# Single edits to a nanobody against a HicB family antitoxin

The target was a bacterial HicB family antitoxin from a type II toxin-antitoxin system.

Target sequence: MYKYSMVMSWSEEDQAYIVSVPDLPGCMADGETPTETVENAEIIIQEWIETALEDGEEIPEPHLFSMPV

Starting nanobody sequence: QVQLVESGGGLVQPGGSLRLSCAASGFTFDEFDQLQMGWFRQAPGQGLEAVAAIRIFLKRTYYADSVKGRFTISRDNSKNTLYLQMNSLRAEDTAVYYCAARPYFGDPFSTRMRYWGQGTLVTVSS

The predicted pose of the binder on its target:
Amino acid sequence: MYKYSMVMSWSEEDQAYIVSVPDLPGCMADGETPTETVENAEIIIQEWIETALEDGEEIPEPHLFSMPV
Amino acid sequence: QVQLVESGGGLVQPGGSLRLSCAASGFTFDEFDQLQMGWFRQAPGQGLEAVAAIRIFLKRTYYADSVKGRFTISRDNSKNTLYLQMNSLRAEDTAVYYCAARPYFGDPFSTRMRYWGQGTLVTVSS
């Protein structure tokens, strides 16, 4: 399976952590803790891929992100 | 501003059916790829319970064990409306039913939602 990068931030409006998956448009999840949010994101990635395949779409390949200095 | 307005509640006999509607305004169902909506209920003297959820873009639905096979969550994007079809109703389904929405996917049974409707009462009684 592909290895997708995740970006996590805190949302004051939702009082929750938000994880986005830059290579998968609309693949975003939230949670009360960083660990929960990553667990939710892993489930959402699987569902995103399954839905894309059911729709006959190609799965985007992950690409590497450089960490900011 | 976001509003969710439930309708379709009422009195029904055991074994009967009802369809609840939740009209959304202030956003459209196709505006956010990560939109998650759900139905929740609260019986008198009880806590809030998740009933069903849908991840709109992902076309995934989830049900509490107590309603599987009897309830169906769906939506009509052209009407910006969420539905709950309730079949084979039982006395224990009596509750105020709430529609809710969150702008990010999460645990389908969590009550942590950003927007809530006012509720519609469903009474299942002879």
């Amino acid at each position: 399976m592909y290895k997708y990068s995740m970006v996590m931030s805190w949302s004051e409006e939702d009082q929750a952590y938000i994880v986005s998956v830059p290579d998968l448009p609309g693949c975003m999840a939230d949670g009360e803790t960083p660990t929960e949010t990553v667990e939710n994101a892993e489930i959402i990635i699987q569902e995103w891929i399954e839905t894309a395949l059911e729709d006959g779409e190609e799965i985007p390949e992950p690409h590497l992100f450089s960490m900011p200095v | 501003q976001v509003q969710l307005v439930e309708s379709g509640g009422g009195l029904v006999q055991p074994g009967g059916s009802l369809r609840l509607s939740c009209a959304a305004s202030g956003f459209t169902f196709d505006e956010f790829d990560q939109l998650q909506m759900g139905w929740f209920r609260q019986a008198p003297g009880q806590g809030l319970e998740a009933v069903a959820a849908i991840r709109i873009f992902l076309k995934r639905t989830y049900y509490a064990d107590s309603v599987k096979g009897r309830f169906t969550i769906s939506r009509d994007n052209s009407k910006n409306t969420l539905y709950l079809q309730m079949n084979s109703l039982r006395a224990e389904d009596t509750a105020v039913y709430y529609c809710a929405a969150r702008p990010y996917f999460g645990d389908p049974f969590s009550t942590r939602m950003r927007y809530w409707g006012q509720g519609t009462l469903v009474t299942v009684s002879s």

All structures and binding outcomes described here were computed, with no experimental measurements behind them.

Round 1. The edit F57L shortened a residue in the binder's CDR2 loop that had only grazed target T51. With F57L in place, predicted binding was weaker than for the starting design, which remained the current lead. The variant could not be placed reliably on the target, and the slight original contact did not explain the loss.

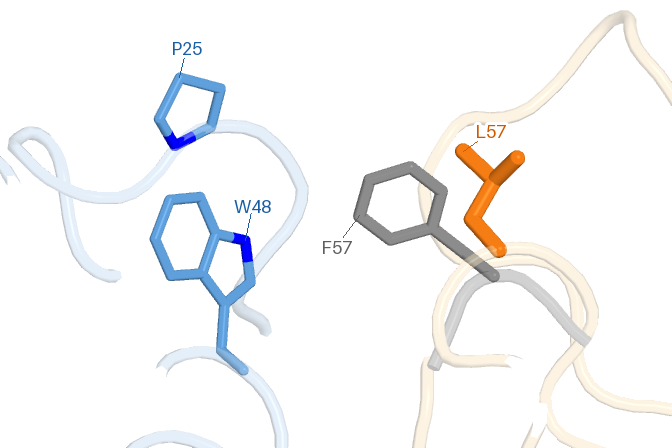
F57L near target P25 and W48, with the old side chain in gray, the new one in orange and target residues in blue. Throughout, dashed lines are the polar contacts of just the one model drawn; some don't hold up in repeat predictions, and the text doesn't count them.

Round 2. R60L replaced a CDR2 arginine that lay against target E47, formed salt bridges with E50 and E54, and hydrogen-bonded to T51. After R60L, the binder showed a computed loss in affinity relative to the current lead. No dependable pose emerged, but leucine presumably could not replace the charge pairing and hydrogen bonding along this acidic helix.

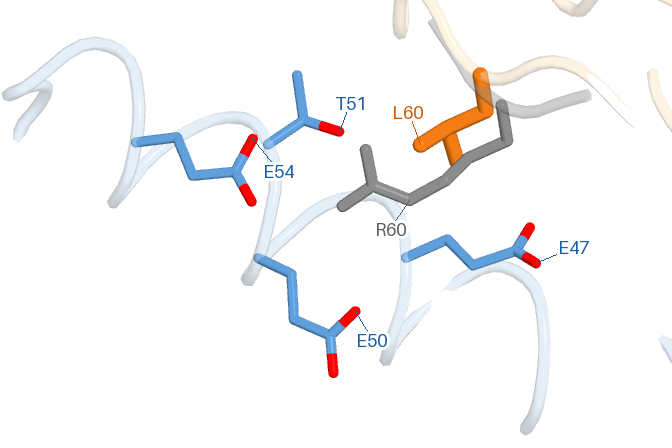
R60L with target E47, E50, T51 and E54.

Round 3. K59G removed the CDR2 side chain that formed a salt bridge with target D55. Swapped into the current lead, it severely impaired predicted binding. The bound arrangement was uncertain. Loss of the positive charge was a likely cause, and the backbone flexibility of glycine may have added to the cost.

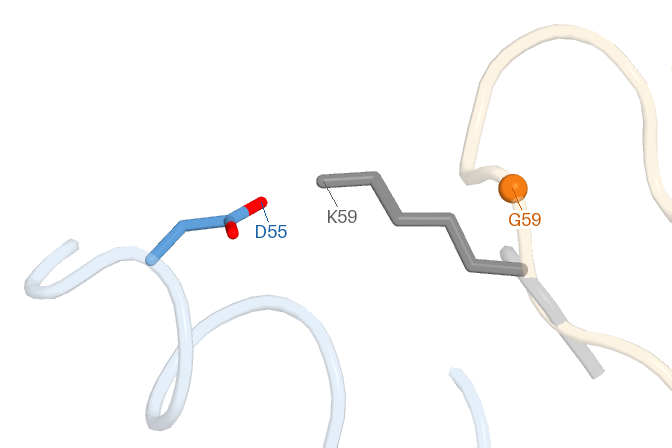
K59G with target D55.

Round 4. In CDR3, R112T replaced an arginine that formed salt bridges with target D30 and E32 and also rested against the latter. The variant's affinity was estimated to be lower than that of the current lead. Its contacts could not be assigned, though a short, neutral threonine would be unlikely to reach those carboxylates.

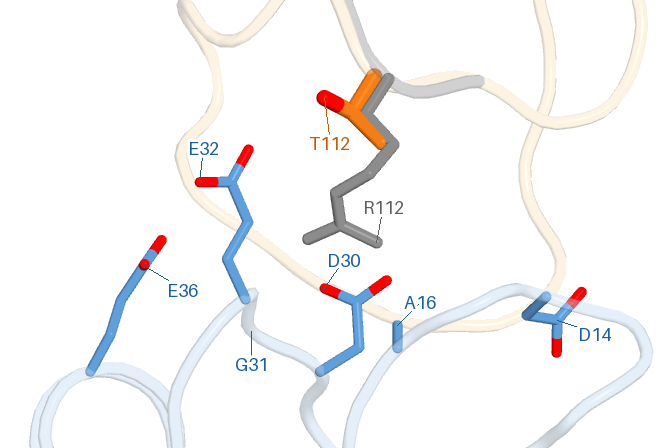
R112T with target residues including D14, D30, E32 and E36.

Round 5. R60I put a branched hydrophobic residue in place of the CDR2 arginine that engaged target E47, E50, T51 and E54. The edit lowered predicted affinity relative to the current lead. As with leucine, no reliable complex was obtained, and the result suggested that nonpolar bulk was a poor substitute for charge here.

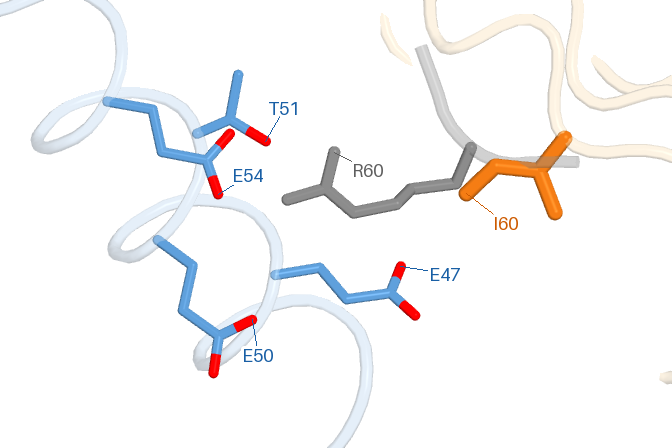
R60I with target E47, E50, T51 and E54.

Round 6. K59R exchanged the CDR2 lysine paired with target D55 for an arginine. With K59R in place, modelled binding was stronger than for the current lead, and the edit was carried forward. R59 kept the salt bridge to target D55 and added one to E54. Its longer reach and broad guanidinium group probably let it span the adjacent acids.

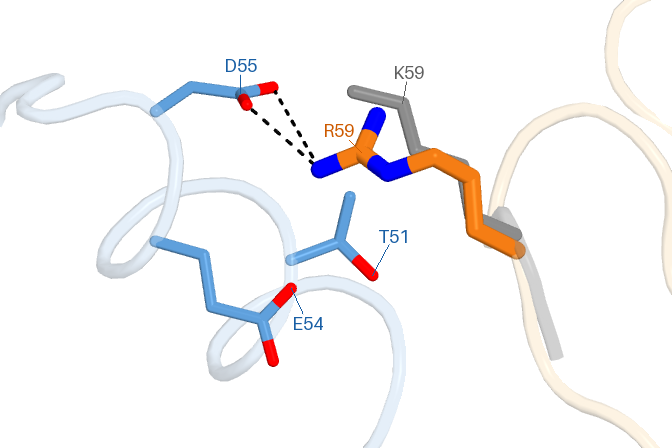
K59R with target T51, E54 and D55.

Round 7. R60N introduced a small amide where the binder's arginine had contacted target E47, E50, T51 and E54. After this edit, the binder showed a large predicted loss in affinity relative to the current lead. Its position on the target was unresolved. Taken with the leucine and isoleucine variants, this implied that position 60 needed length or positive charge, and that polarity alone was insufficient.

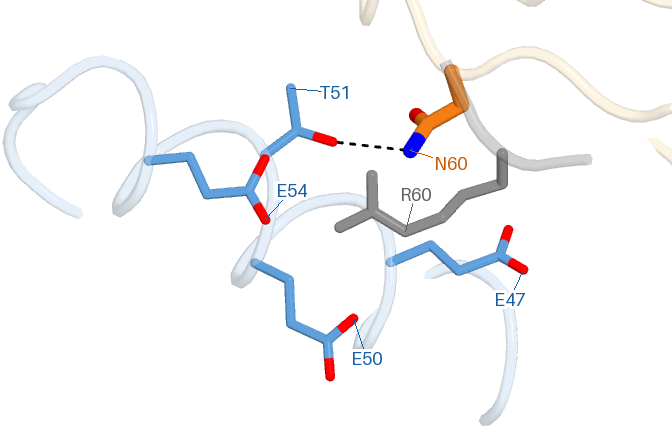
R60N with target E47, E50, T51 and E54.

Round 8. R59Y placed an aromatic ring at the CDR2 position that bridged target E54 and D55. Introduced into the current lead, it sharply impaired computed binding. There was no trustworthy pose to inspect. Tyrosine retained bulk but no charge, which supported an electrostatic role for this position.

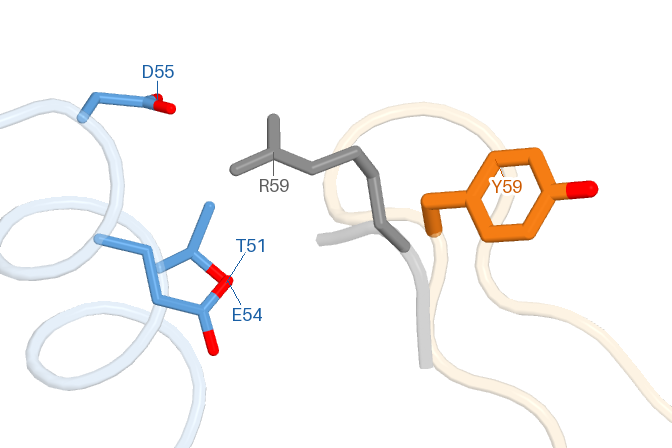
R59Y, superimposed on the earlier design's pose, with target T51, E54 and D55.

Round 9. Q34G removed a CDR1 side chain that rested on target M28. The variant's affinity was estimated to be below that of the current lead. G34 made only glancing contact with target G26, so the loss probably reflected the missing packing against the methionine.

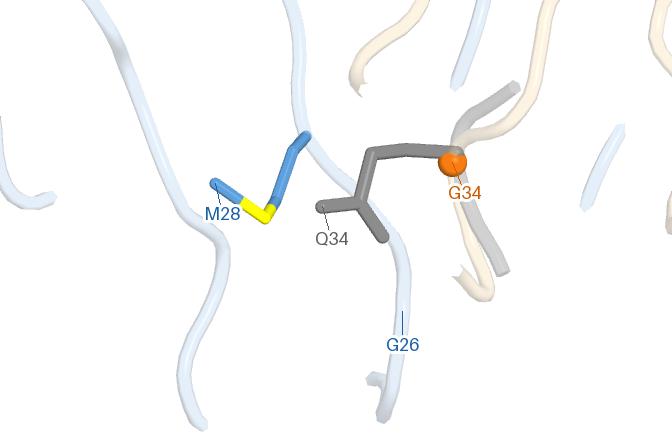
Q34G with target G26 and M28.

Round 10. Y104R replaced a CDR3 tyrosine that covered the target strand residues I18, M28 and D30. The edit left predicted affinity about unchanged, and the current lead was retained. R104 still touched target I18 and formed a salt bridge with D14, but no longer met M28 or D30. The new charge pair may have offset the lost packing.

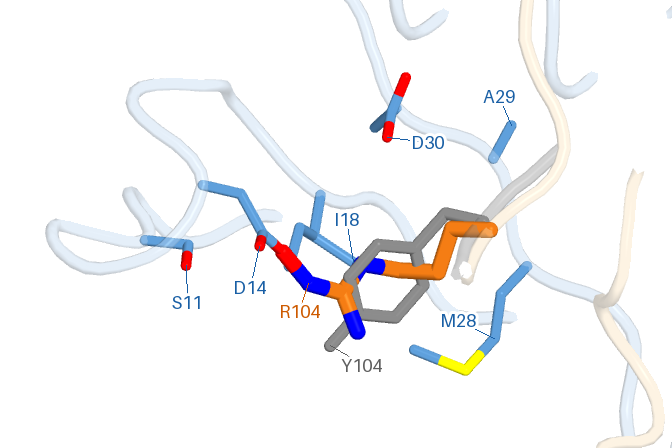
Y104R with target residues including D14, I18, M28 and D30.

Round 11. P103L changed a CDR3 proline that had only brushed target D14. With P103L in place, predicted binding was stronger than for the current lead, and the edit was kept. L103 had no persistent contact with the target, but the neighbouring binder residue Y104 gained contact with target A29. The benefit was probably indirect, with removal of the proline's backbone constraint letting the loop settle differently.

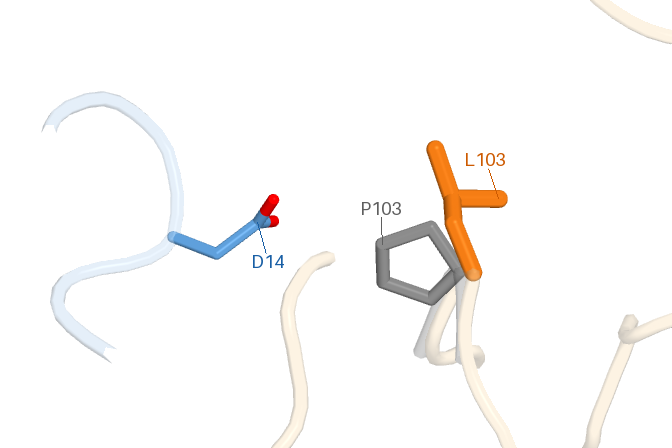
P103L with target D14.

Round 12. Y104I replaced the CDR3 tyrosine, which by then touched target D14, I18, M28, A29 and D30. After Y104I, the binder showed a computed gain in affinity over the current lead and took its place. I104 kept all of those partners except D14, while binder F105 lost its backbone hydrogen bond to target M28. The contacts alone did not explain the gain, though compact isoleucine may have fitted this largely nonpolar patch more closely.

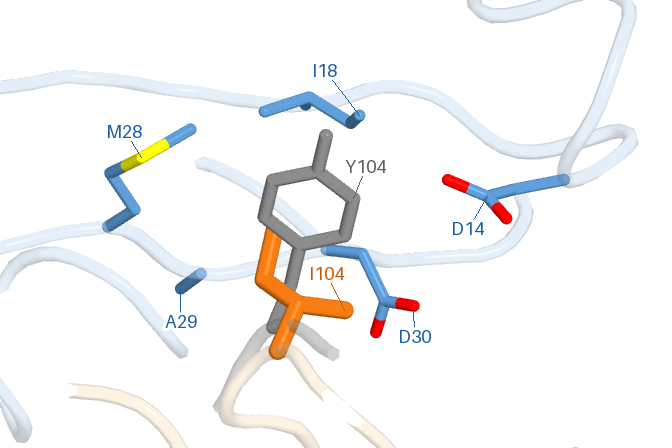
Y104I with target D14, I18, M28, A29 and D30.

Round 13. D107E lengthened an acidic CDR3 residue that sat near the similarly charged target E36. Swapped into the current lead, it did not appreciably alter predicted binding and was not adopted. E107 reached target N40 but stayed close to E36, so any repulsion probably persisted.

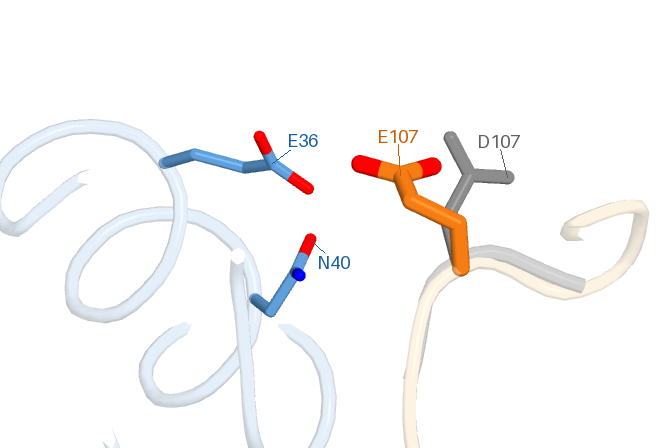
D107E with target E36 and N40.

Round 14. R55Y replaced a CDR2 arginine that lay along target I44 and formed a salt bridge with E47. The variant's affinity was estimated to be far lower than that of the current lead. No convincing bound structure was found. Tyrosine could offer nonpolar surface, but presumably could not make up for the lost charge pair.

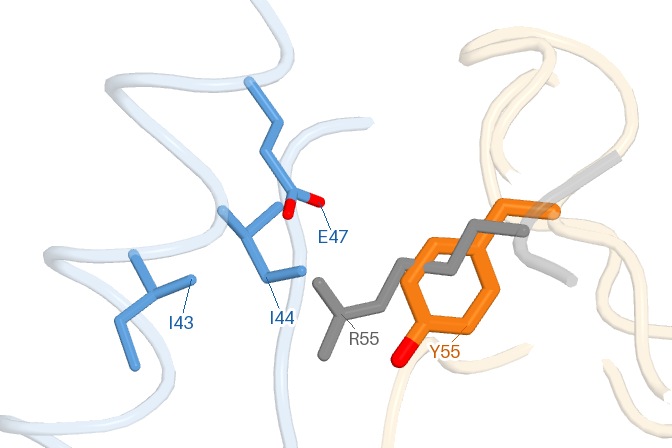
R55Y with target I43, I44 and E47.

Round 15. R55T put a short polar residue in place of the same arginine, the partner of target I44 and E47. The edit greatly lowered modelled affinity relative to the current lead. T55 made no lasting target contact, although binder L58 now touched target I44. Both edits at position 55 pointed to a need for a long, positive side chain reaching target E47.

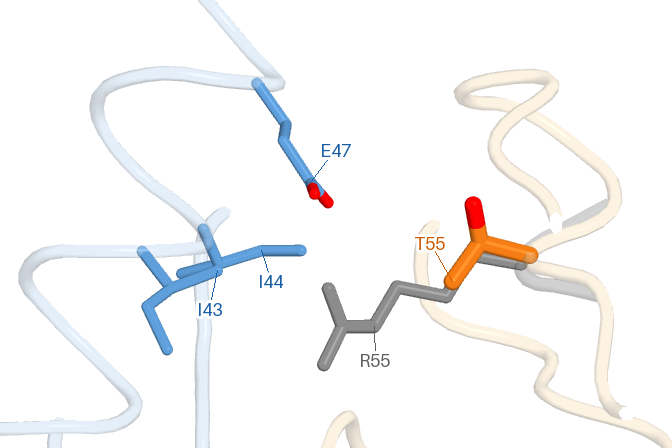
R55T with target I43, I44 and E47.

Round 16. L58T changed a CDR2 leucine that leaned on target W48 and made a backbone hydrogen bond to T51. With L58T in place, predicted binding was about the same as for the current lead, which was retained. T58 preserved those interactions and added packing and a hydrogen bond with target E47, while binder D33, F57 and F105 gained contact with target W48. These additions may only have compensated for the smaller hydrophobic side chain.

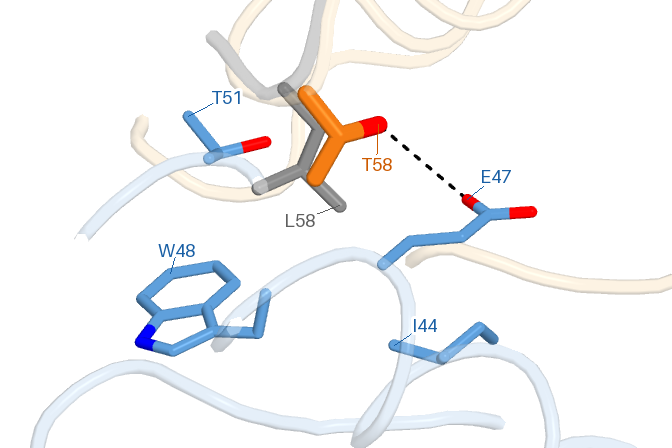
L58T with target I44, E47, W48 and T51.

Round 17. I104L substituted an isomer for the CDR3 isoleucine seated on target I18, M28, A29 and D30. After I104L, the binder showed a large computed loss in affinity relative to the current lead. L104 lost target A29, gained D14 and kept the rest, and binder L58 gained contact with target E47. Side-chain shape appeared to matter, although these modest shifts did not account for the size of the loss.

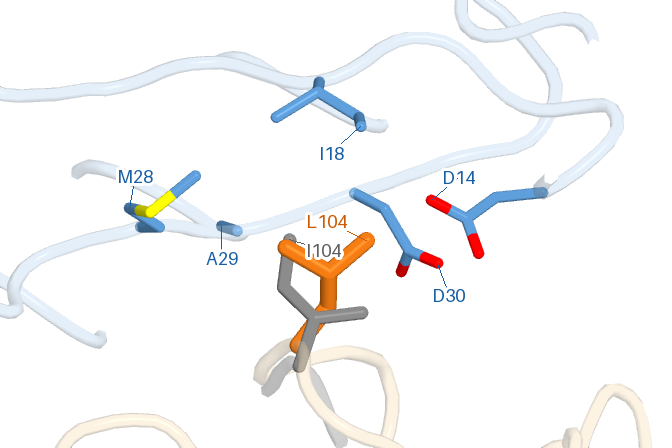
I104L with target D14, I18, M28, A29 and D30.

Round 18. R59D reversed the charge of the CDR2 residue paired with target E54 and D55. Placed in the current lead, it heavily impaired predicted binding. The complex could not be modelled with confidence. Aspartate would be expected both to forfeit the salt bridges and to repel the target's acids.

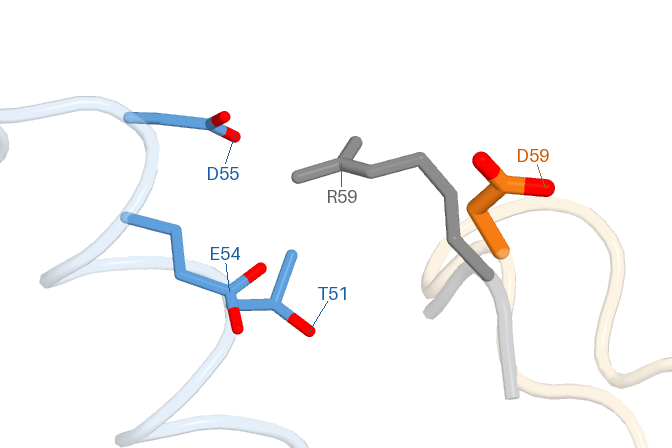
R59D with target T51, E54 and D55.

The best design overall carried K59R, P103L and Y104I. It was predicted to bind far better than the starting nanobody, and its interface was modelled with confidence.

Final sequence: QVQLVESGGGLVQPGGSLRLSCAASGFTFDEFDQLQMGWFRQAPGQGLEAVAAIRIFLRRTYYADSVKGRFTISRDNSKNTLYLQMNSLRAEDTAVYYCAARLIFGDPFSTRMRYWGQGTLVTVSS

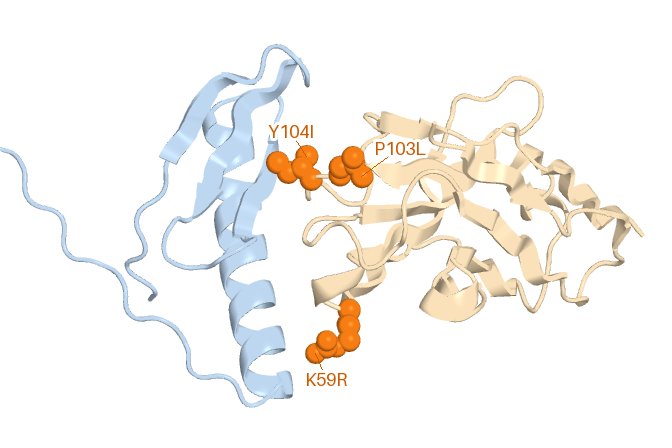
The final complex, with the target in pale blue, the binder in pale orange and the side chains changed by K59R, P103L and Y104I as orange spheres.

Overall, the predictions favored a binder that met this acidic target with long, positively charged side chains. In the final model, binder R55, R59 and R60 lined a target helix, with R55 bridging to E47, R59 to E54 and D55, and R60 to E50. Every neutral or acidic replacement tried at these positions weakened predicted binding, and arginine was preferred to lysine at 59. In CDR3, R112 paired with target D30 and E32 and was favored over threonine. Binder R102 paired with target D30 and binder R114 with target E13 and D14, but neither was edited, so their importance was untested. The same held for binder Y62 and F105, which hydrogen-bonded to target E47 and D30, respectively.

Against the target strand patch of I18, M28 and A29, the predictions favored isoleucine at binder position 104, next to leucine rather than proline at 103. They also favored keeping binder Q34 against target M28. Binder positions 58 and 107 tolerated threonine and glutamate, respectively, though the added contacts brought no predicted gain. The changes to avoid were removing or reversing the positive charges facing the target's acids, stripping the side chain from binder position 34, and substituting leucine for binder F57 or I104.